A tyrosine set on a strand, in the company of a phenylalanine and several isoleucines, marked the site on this target, a toxin from the Patescibacteria group. Two neighbouring aspartates gave the site a charged side as well. The binder was a nanobody, with three binding loops called CDR1, CDR2 and CDR3.

Target sequence, possibly a single domain of the toxin: MDVQIDIKKVTIEFNEEKNLLLRETRGIGFEEAIKAINNGNILDDRQHKNIKKYPKQRIIVVKIKNYVYAIPYIFNQKKRSIFLKTVYPSRVFTKKYLK

Starting nanobody: QVQLVESGGGLVQPGGSLRLSCAASGFTFSSSPFRWMGWFRQAPGQGLEAVAAILGLLDRTYYADSVKGRFTISRDNSKNTLYLQMNSLRAEDTAVYYCAAFRGRIGTDNVRIDYWGQGTLVTVSS

Predicted complex (target, then binder):
């Protein structure tokens, strides 16, 4: 029996047109990113490098198969929602997180 | 200034129960939805072991195989407090238990602890 305190779920959102573009151009979209998150393949949650241009964005770093992807996102704490901006493979993060 | 303060440790007989609490200040659990909050333990002369954790605001939990079915992790976001209910305690559960906020893949060497508390001692003995 799971007796955990029931914590309201966070809604994960993304732009459907962006998702289609990602799947057509990269063969991977937000569904794969969400699956990696749900499976616990999260390697890091960090602030965006360019905090002046993207002060509200953070980056989830995930492993998908044998490669590392970055997922810029915005978290609305009041609405408890996470908006995924994009997903891209990163050679730098692959070297950093998959040694 | 971030603080994690554990409480609820003590001496208990085998088969007994304890509930550990971890009060956080200086940050909110909900400020980073993909950071783990959880418990590590260290027995005398042994390394640090991940015991149980909750991933940010998601319904994702982790339990070490040695504690599955006996321990339950939970949290109360309104009180910014993490809990560990420990049932059916055994002598091997004797350790200092640390509350921690961390990132990475739990259960692997790829874990980075951002904050942790001073620890609370749990002794399981007759």
């Amino acid at each position: 029996m799971d007796v955990q305190i029931d914590i309201k779920k966070v809604t994960i959102e993304f732009n459907e047109e962006k998702n289609l573009l990602l799947r057509e151009t990269r063969g991977i979209g937000f569904e794969e990113a969400i699956k990696a998150i749900n499976n616990g393949n999260i390697l890091d949650d960090r602030q965006h490098k360019n905090i002046k241009k993207y002060p509200k964005q953070r980056i989830i770093v995930v492993k998908i198969k044998n490669y590392v992807y970055a997922i810029p996102y915005i978290f609305n704490q009041k609405k408890r929602s996470i908006f995924l901006k994009t997903v891209y493979p990163s050679r730098v993060f692959t070297k950093k997180y998959l040694k | 200034q971030v603080q994690l303060v554990e409480s609820g440790g003590g001496l208990v007989q085998p088969g007994g129960s304890l509930r550990l609490s971890c009060a956080a200040s200086g940050f909110t659990f909900s400020s980073s939805p993909f950071r783990w909050m959880g418990w590590f333990r260290q027995a005398p002369g042994q390394g640090l072991e991940a015991v149980a954790a909750i991933l940010g605001l998601l319904d994702r939990t982790y339990y070490a195989d040695s504690v599955k079915g006996r321990f339950t992790i939970s949290r109360d976001n309104s009180k910014n407090t993490l809990y560990l209910q420990m049932n059916s305690l055994r002598a091997e559960d004797t350790a200092v238990y640390y509350c921690a906020a961390f990132r990475g893949r739990i259960g692997t060497d790829n874990v980075r602890i951002d904050y942790w508390g001073q620890g609370t001692l749990v002794t399981v003995s007759s």

All structures and binding effects described here were predicted by computation, and none was measured in an experiment. Numbering ran sequentially along each chain, without an antibody scheme. Each step mutated the best nanobody so far, called the template, and was judged against it.

The first step changed proline 33 to tyrosine in CDR1 and arginine 112 to valine in CDR3. Pro33 had rested against the target's Tyr73, Phe75 and Ile82. Arg112 had hydrogen-bonded to the backbone of target Leu43, touched Tyr97 and formed a salt bridge with Asp44. Predicted binding was reduced. No reliable pose emerged, so neither mutation could be singled out, and the starting design remained the template.

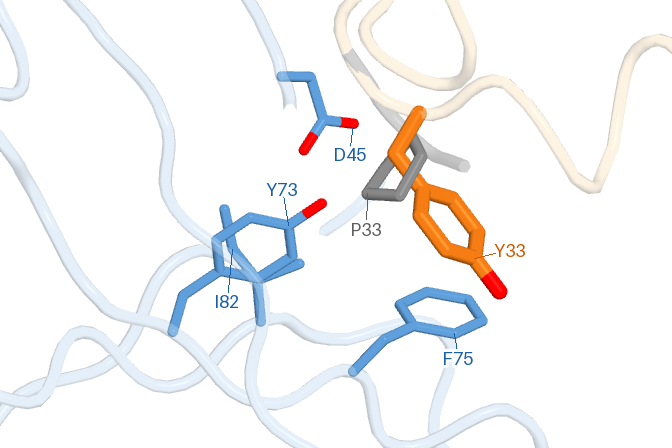
Proline 33 to tyrosine, with the old side chain in gray, the new one in orange, and target Asp45, Tyr73, Phe75 and Ile82 in blue. In every panel, a dashed line is a polar contact in that particular model; only those that persist from model to model count as bonds in the text.

The second step changed arginine 60 to leucine in CDR2 and arginine 105 to leucine in CDR3. Arg60 had hydrogen-bonded to the backbone of target Asn38, while Arg105 had lain against target Leu43, close to the like charge of Lys63. The pair was predicted to boost binding greatly and was carried forward. Leu60 now touched target Asn38, and Leu105 met Asn41 and Leu43. The binder's Gly104 gained a backbone-to-backbone hydrogen bond with target Leu43, although Arg112 lost its salt bridge. Relief of charge repulsion and a closer approach of CDR3 plausibly helped, but the two mutations' shares were unknown.

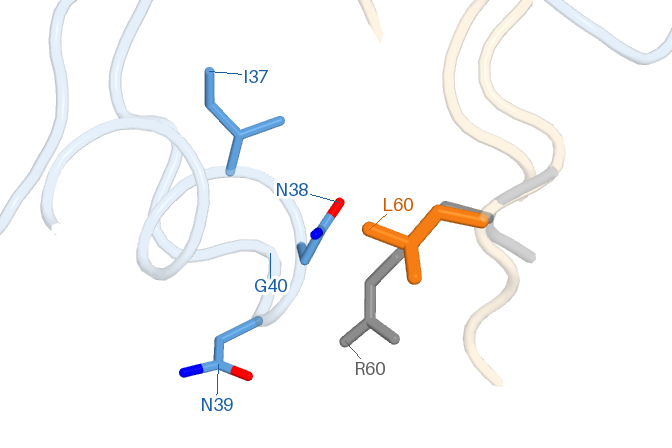
Arginine 60 to leucine, beside target Ile37, Asn38, Asn39 and Gly40.

Next came serine 30 to threonine and serine 31 to aspartate, both in CDR1. Ser30 had only grazed the target's Phe75 and Gln77, and Ser31 had no consistent partner. The predicted effect was positive, and both mutations entered the template. Thr30 kept the same light contacts, while Asp31 brushed target Arg58. Attraction between opposite charges may have contributed, though such faint contacts did not fully explain the gain.

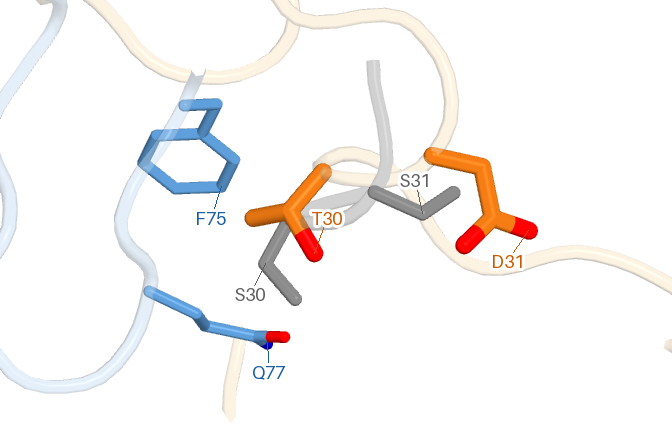
Serine 30 to threonine and serine 31 to aspartate, with target Phe75 and Gln77.

The fourth step, in CDR2, changed leucine 55 to phenylalanine and aspartate 59 to asparagine. Leu55 had leaned on target Ile42, and Asp59 on target Lys8. These mutations were predicted to destabilize the complex markedly. Phe55 still met Ile42, and Asn59 skimmed target Asp6 and Lys9, but the pose shifted. Despite new contacts from Thr30 and Pro33, the binder's Phe34 lost its backbone hydrogen bond to target Asp45, and its Trp36 left target Gly40. The larger ring may have displaced the nanobody, or the negative charge may have been useful near the lysines.

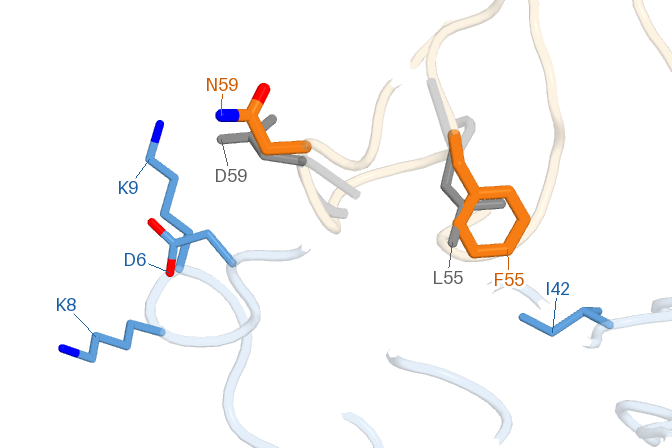
Aspartate 59 to asparagine and leucine 55 to phenylalanine, with target Asp6, Lys8, Lys9 and Ile42.

The fifth step combined leucine 60 to phenylalanine with glycine 104 to arginine. Leu60 had contacted target Asn38, and Gly104 had made the backbone hydrogen bond with target Leu43. Predicted binding was sharply reduced, and the nanobody could not be placed with confidence. Glycine lets two backbones approach closely, so a long side chain there might have obstructed the pairing, though the new ring could also have mattered.

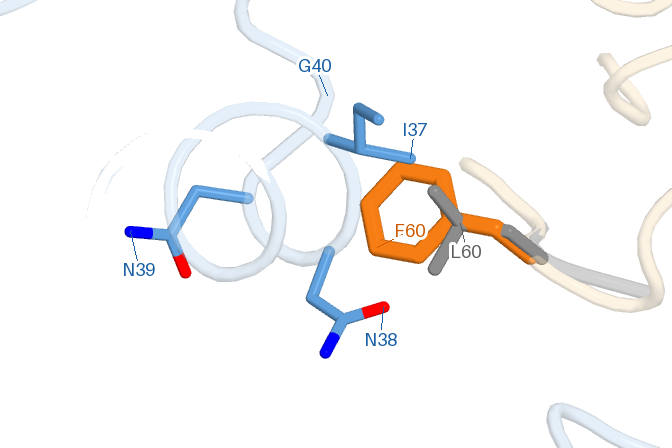
Leucine 60 to phenylalanine, laid onto the template's pose beside target Ile37, Asn38, Asn39 and Gly40.

The sixth step made a single CDR1 mutation, serine 32 to threonine. The serine had hydrogen-bonded to target Asp45. This change was expected to enhance affinity, and it joined the template. Thr32 packed against Asp45 in place of the hydrogen bond. Threonine adds just one methyl group, which probably improved the fit or steadied the loop without demanding much room.

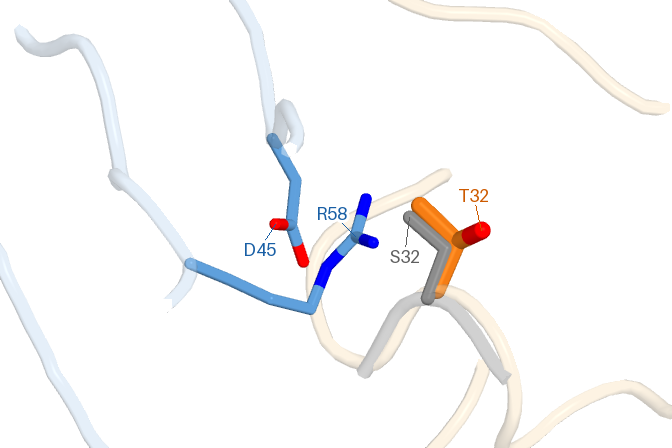
Serine 32 to threonine, with target Asp45 and Arg58.

In the seventh step, leucine 60 to phenylalanine was paired with arginine 112 to isoleucine. Leu60 had touched target Asn38, while Arg112 had bonded to the backbone of target Leu43 and lain against Tyr97. The predicted effect was strongly negative. Phe60 retained the Asn38 contact, but Ile112 found no lasting partner, and the binder's Leu57 lost target Ile82. Isoleucine has neither the reach nor the side-chain hydrogen-bond donors of arginine, which likely explained part of the loss.

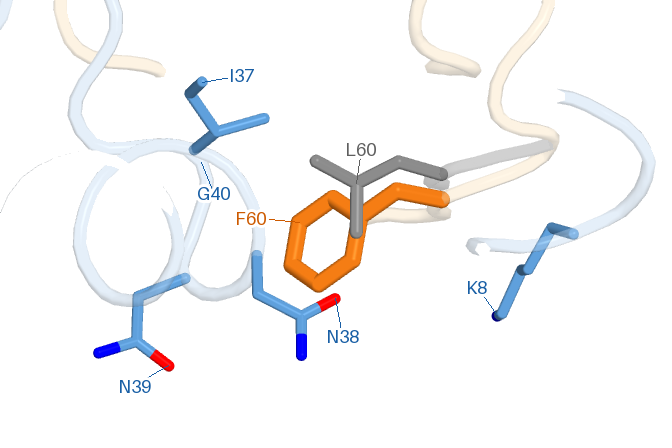
Leucine 60 to phenylalanine, with target Lys8 and the stretch from Ile37 to Gly40.

The eighth step changed leucine 57 to methionine in CDR2 and leucine 105 to aspartate in CDR3. Leu57 had nestled against the target's Val10, Phe75 and Ile82, and Leu105 against its Asn41, Leu43 and Lys63. The pair was predicted to diminish binding greatly. Met57 exchanged Ile82 for target Arg80, while Asp105 kept Leu43 and formed a salt bridge with Lys63. In CDR1, Thr30 and Pro33 gained contacts and Thr32 lost its own. The salt bridge apparently could not repay the lost packing, perhaps because stripping water from a carboxylate is costly.

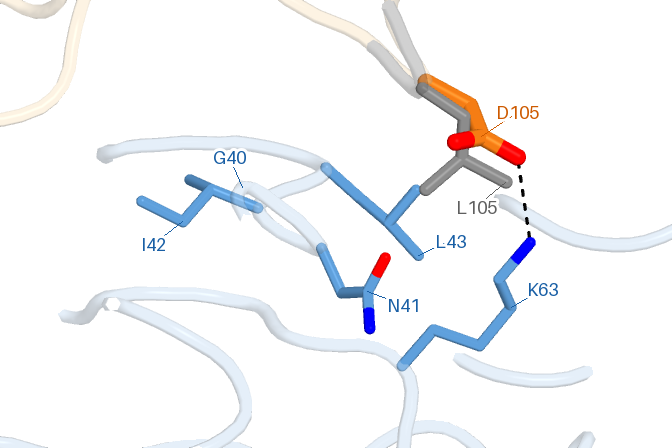
Leucine 105 to aspartate, with target Asn41, Ile42, Leu43 and Lys63.

The ninth step made two CDR3 mutations, asparagine 110 to phenylalanine and arginine 112 to isoleucine. Asn110 had hydrogen-bonded to the backbone of target Tyr97, and Arg112 had touched that tyrosine while bonding to the backbone of target Leu43. The combination was expected to reduce affinity substantially. Phe110 merely grazed target Tyr97 and Lys99, Ile112 made no persistent contact, and the binder's Thr32 and Leu57 lost some packing. Exposed backbone needs polar partners, and these hydrophobic replacements seemingly offered little in exchange.

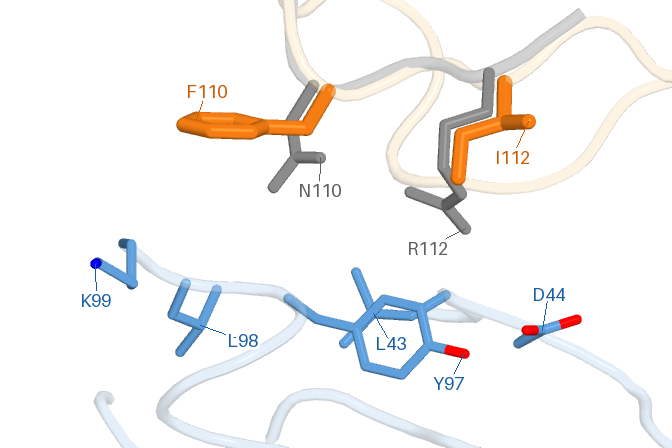
Asparagine 110 to phenylalanine and arginine 112 to isoleucine, with target Leu43, Asp44, Tyr97, Leu98 and Lys99.

The tenth step changed only glycine 104 to leucine, at the residue whose backbone had paired with target Leu43. The mutation was predicted to destabilize the complex severely, and no trustworthy pose was found. With nothing else altered, the loss belonged to this position. Most likely the close backbone approach left no space for a bulky side chain, or required a conformation that glycine adopts most easily.

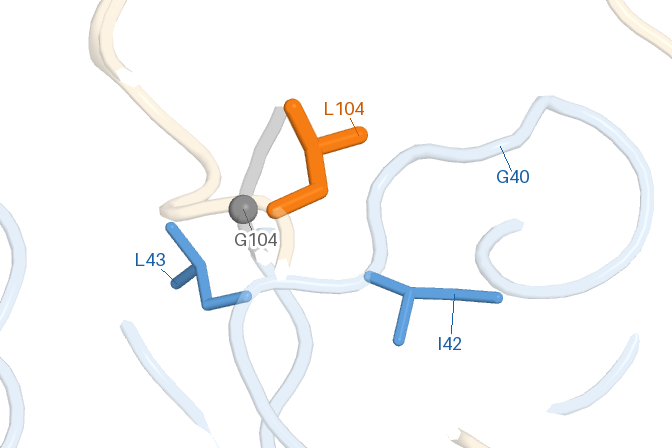
Glycine 104 to leucine, laid onto the template's pose beside target Gly40, Ile42 and Leu43.

Arginine 112 to leucine followed, also alone. The arginine had reached the target's Tyr97 and the backbone of its Leu43. Predicted binding was reduced. Leu112 had no regular contact, and the binder's Thr32 came away from target Asp45. Meanwhile the binder's Arg35 gained a salt bridge with target Asp44 and a hydrogen bond to the backbone of Asp45. Those gains may have cushioned the loss, but position 112 appeared to need a long hydrogen-bond donor.

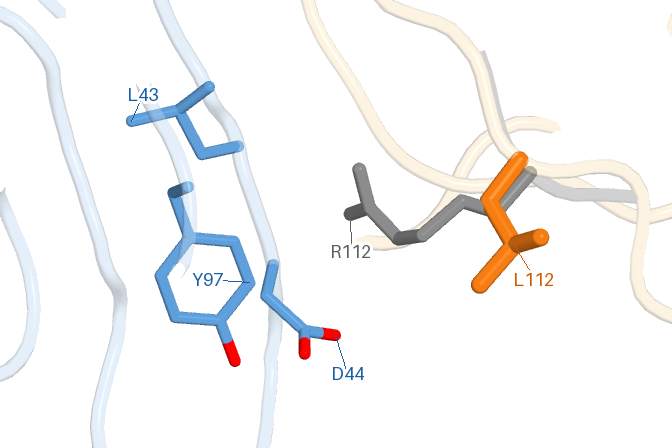
Arginine 112 to leucine, with target Leu43, Asp44 and Tyr97.

The twelfth step changed isoleucine 106 to histidine in CDR3, where the isoleucine had only brushed target Gly40. The predicted effect was large and negative. His106 made no stable contact, the binder's Leu57 lost target Ile82, and its Arg75 came near the like charge of target Arg80, although Arg112 regained the salt bridge with target Asp44. The direct contacts did not explain so large a loss. Ile106 may have supported the shape of the loop.

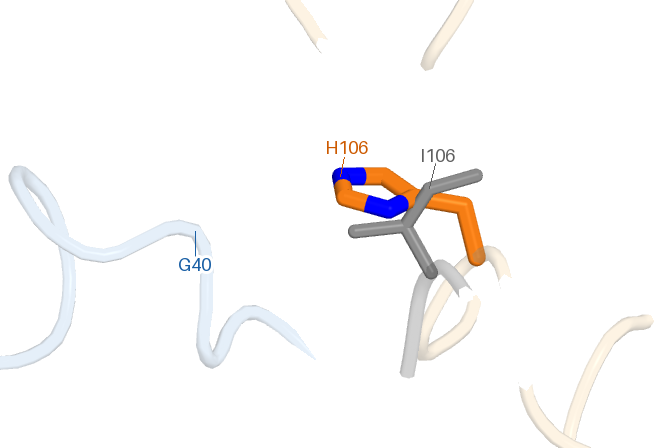
Isoleucine 106 to histidine, with target Gly40.

The thirteenth step restored two starting residues, changing aspartate 31 to serine and leucine 60 to arginine. Asp31 had lightly touched target Arg58, and Leu60 had rested on target Asn38. Together they were predicted to diminish binding sharply. Ser31 grazed target Gln77 and Arg60 recovered its bond to the Asn38 backbone, while the binder's Thr32 and Leu57 lost target Asp45 and Ile82, respectively. At least one of the replaced residues seemed valuable, and the recovered hydrogen bond did not compensate.

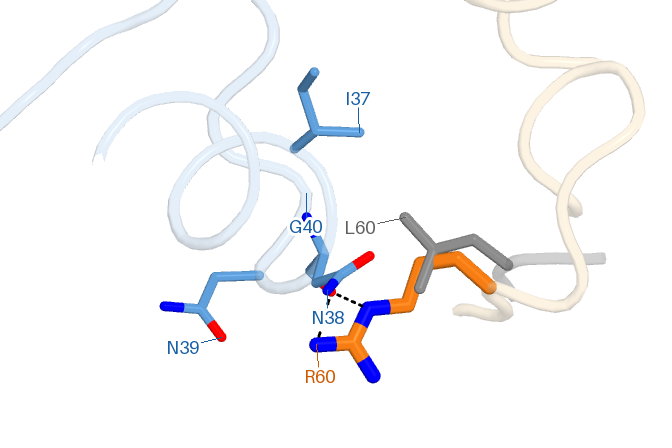
Leucine 60 to arginine, beside target Ile37, Asn38, Asn39 and Gly40.

The fourteenth step changed proline 33 to histidine and leucine 57 to valine. Pro33 had sat against target Tyr73, and Leu57 against target Val10, Phe75 and Ile82. The pair was expected to reduce affinity. His33 touched Tyr73 and Phe75, hydrogen-bonded to Tyr73 and made a backbone hydrogen bond with target Asp45, and the binder's Arg112 regained its salt bridge. However, the shorter Val57 missed Ile82, the binder's Phe34 lost target Ile37, and Gly104 lost its backbone pairing. Local gains were apparently outweighed by a poorer fit elsewhere.

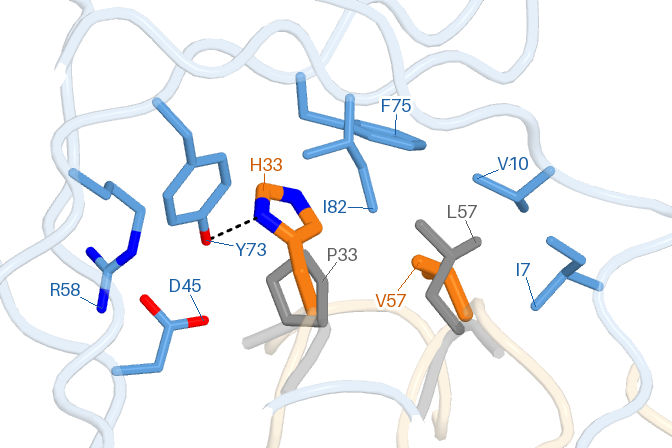
Proline 33 to histidine and leucine 57 to valine, with target Val10, Asp45, Tyr73, Phe75 and Ile82.

The fifteenth step changed threonine 32 to serine and phenylalanine 34 to aspartate, both in CDR1. Thr32 had touched target Asp45. Phe34 had sat among the target's Ile37, Ile42, Asp45, Ile60, Tyr73 and Ile82, with a backbone hydrogen bond to Asp45. Predicted binding was greatly reduced, and the pose became uncertain. Although the mutations were not separated, a carboxylate would probably have been unwelcome in a mostly hydrophobic pocket beside another aspartate.

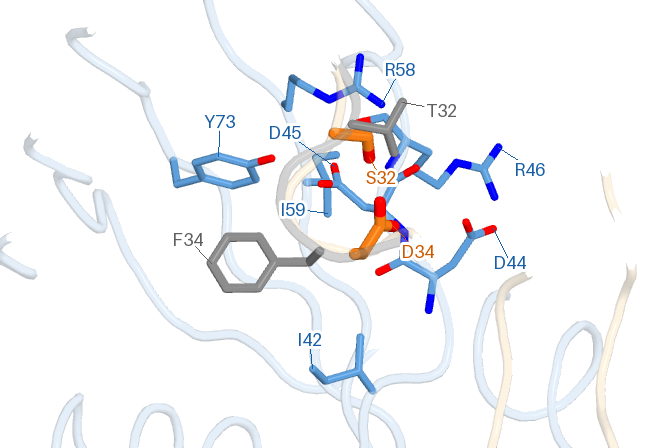
Phenylalanine 34 to aspartate and threonine 32 to serine, laid onto the template's pose near target Ile42, Asp44, Asp45, Arg58 and Tyr73.

Threonine 32 to tryptophan and isoleucine 106 to tyrosine made up the sixteenth step. Thr32 had packed against target Asp45, and Ile106 had skimmed target Gly40. The mutations were predicted to destabilize the complex strongly. Trp32 only brushed target Asp45 and Arg58, and Tyr106 found no regular partner. The binder's Arg35 and Tyr62 gained polar contacts, but its Leu57 lost target Ile82 and its Arg112 lost the bond to target Leu43. One or both rings may have been too large to settle into place.

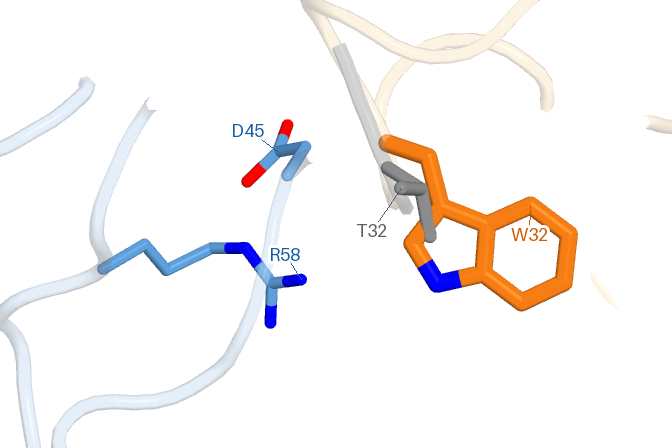
Threonine 32 to tryptophan, with target Asp45 and Arg58.

The seventeenth step joined threonine 32 to tyrosine with glycine 104 to leucine. The old residues had contacted target Asp45 and the backbone of target Leu43, respectively. The predicted effect was strongly negative, with no dependable pose. Leu104 had already produced such a result alone, so this step said little about the tyrosine.

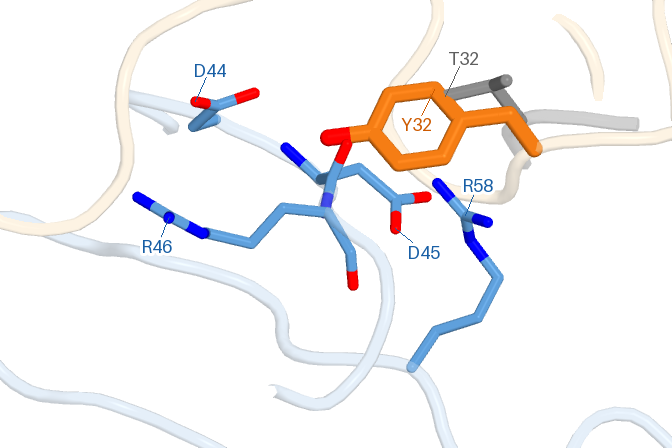
Threonine 32 to tyrosine, laid onto the template's pose near target Asp44, Asp45, Arg46 and Arg58.

The eighteenth step changed leucine 58 to glycine and leucine 60 to tyrosine in CDR2. Leu58 had covered target Val10, and Leu60 had met target Asn38. The pair was expected to reduce affinity greatly, and the nanobody's placement was unresolved. Glycine could have removed packing and loosened the loop, while tyrosine could have crowded the Asn38 surface, but neither explanation was isolated.

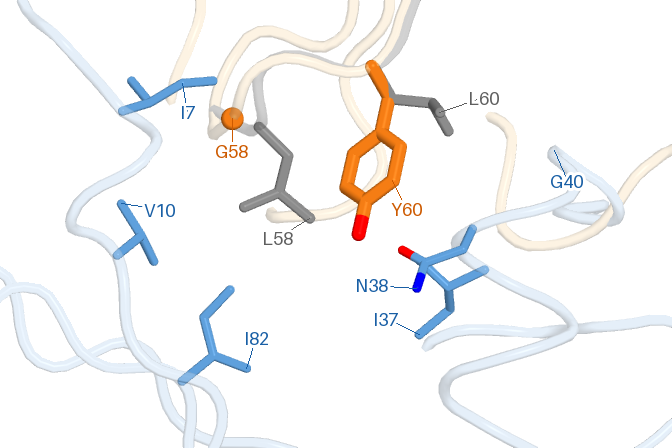
Leucine 60 to tyrosine and leucine 58 to glycine, laid onto the template's pose near target Val10, Ile37, Asn38 and Ile82.

The nineteenth step changed phenylalanine 34 to histidine. The phenyl ring had occupied the target pocket formed by Ile37, Ile42, Ile60, Ile82, Tyr73 and Asp45. This single mutation was predicted to diminish binding severely, leaving no reliable pose. Histidine is aromatic too, but smaller and more polar, so the pocket probably required a hydrophobic surface as well as a flat ring.

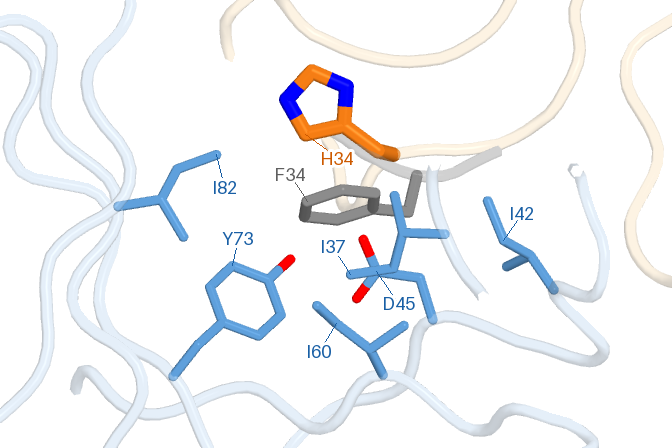
Phenylalanine 34 to histidine, laid onto the template's pose among target Ile37, Ile42, Asp45, Ile60, Tyr73 and Ile82.

The best design overall was the template established in the sixth step. It carried serine 30 to threonine, serine 31 to aspartate, serine 32 to threonine, arginine 60 to leucine and arginine 105 to leucine. Its predicted binding was greatly improved over the start, and its interface was modelled with confidence.

Final nanobody: QVQLVESGGGLVQPGGSLRLSCAASGFTFTDTPFRWMGWFRQAPGQGLEAVAAILGLLDLTYYADSVKGRFTISRDNSKNTLYLQMNSLRAEDTAVYYCAAFRGLIGTDNVRIDYWGQGTLVTVSS

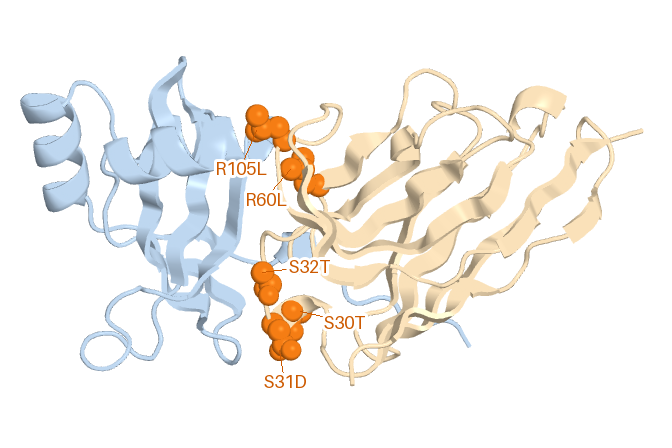
The whole final complex, with the target in pale blue, the binder in pale orange and the side chains that differ from the start as orange spheres.

Against this target, the predictions favored a hydrophobic centre bordered by hydrogen bonds to the target's backbone. The binder's Phe34 filled the isoleucine-rich pocket, with Pro33 against target Tyr73 and a compact Thr32 against target Asp45. Binder leucines 55, 57 and 58 covered the target's Ile42, Phe75, Ile82 and Val10. Leucines at binder positions 60 and 105 were preferred as a pair over arginines, as Thr30 and Asp31 were over serines. In CDR3, the favored arrangement kept Gly104 paired with target Leu43, Arg103 in a salt bridge with target Asp44, and the donors Asn110 and Arg112 on the backbone of target Tyr97 and Leu43. Ile106 was worth retaining despite its faint contact.

The predictions disfavored a polar residue at binder position 34, a bulky side chain at 104, histidine at 106 and an aliphatic residue at 112. Aromatic rings at 32 and 60 and a charge at 105 also fared poorly, though only in company with other differences. What the modelled site favored was a phenyl ring in its pocket, modest aliphatic side chains around it, and room and polar partners for its exposed backbone.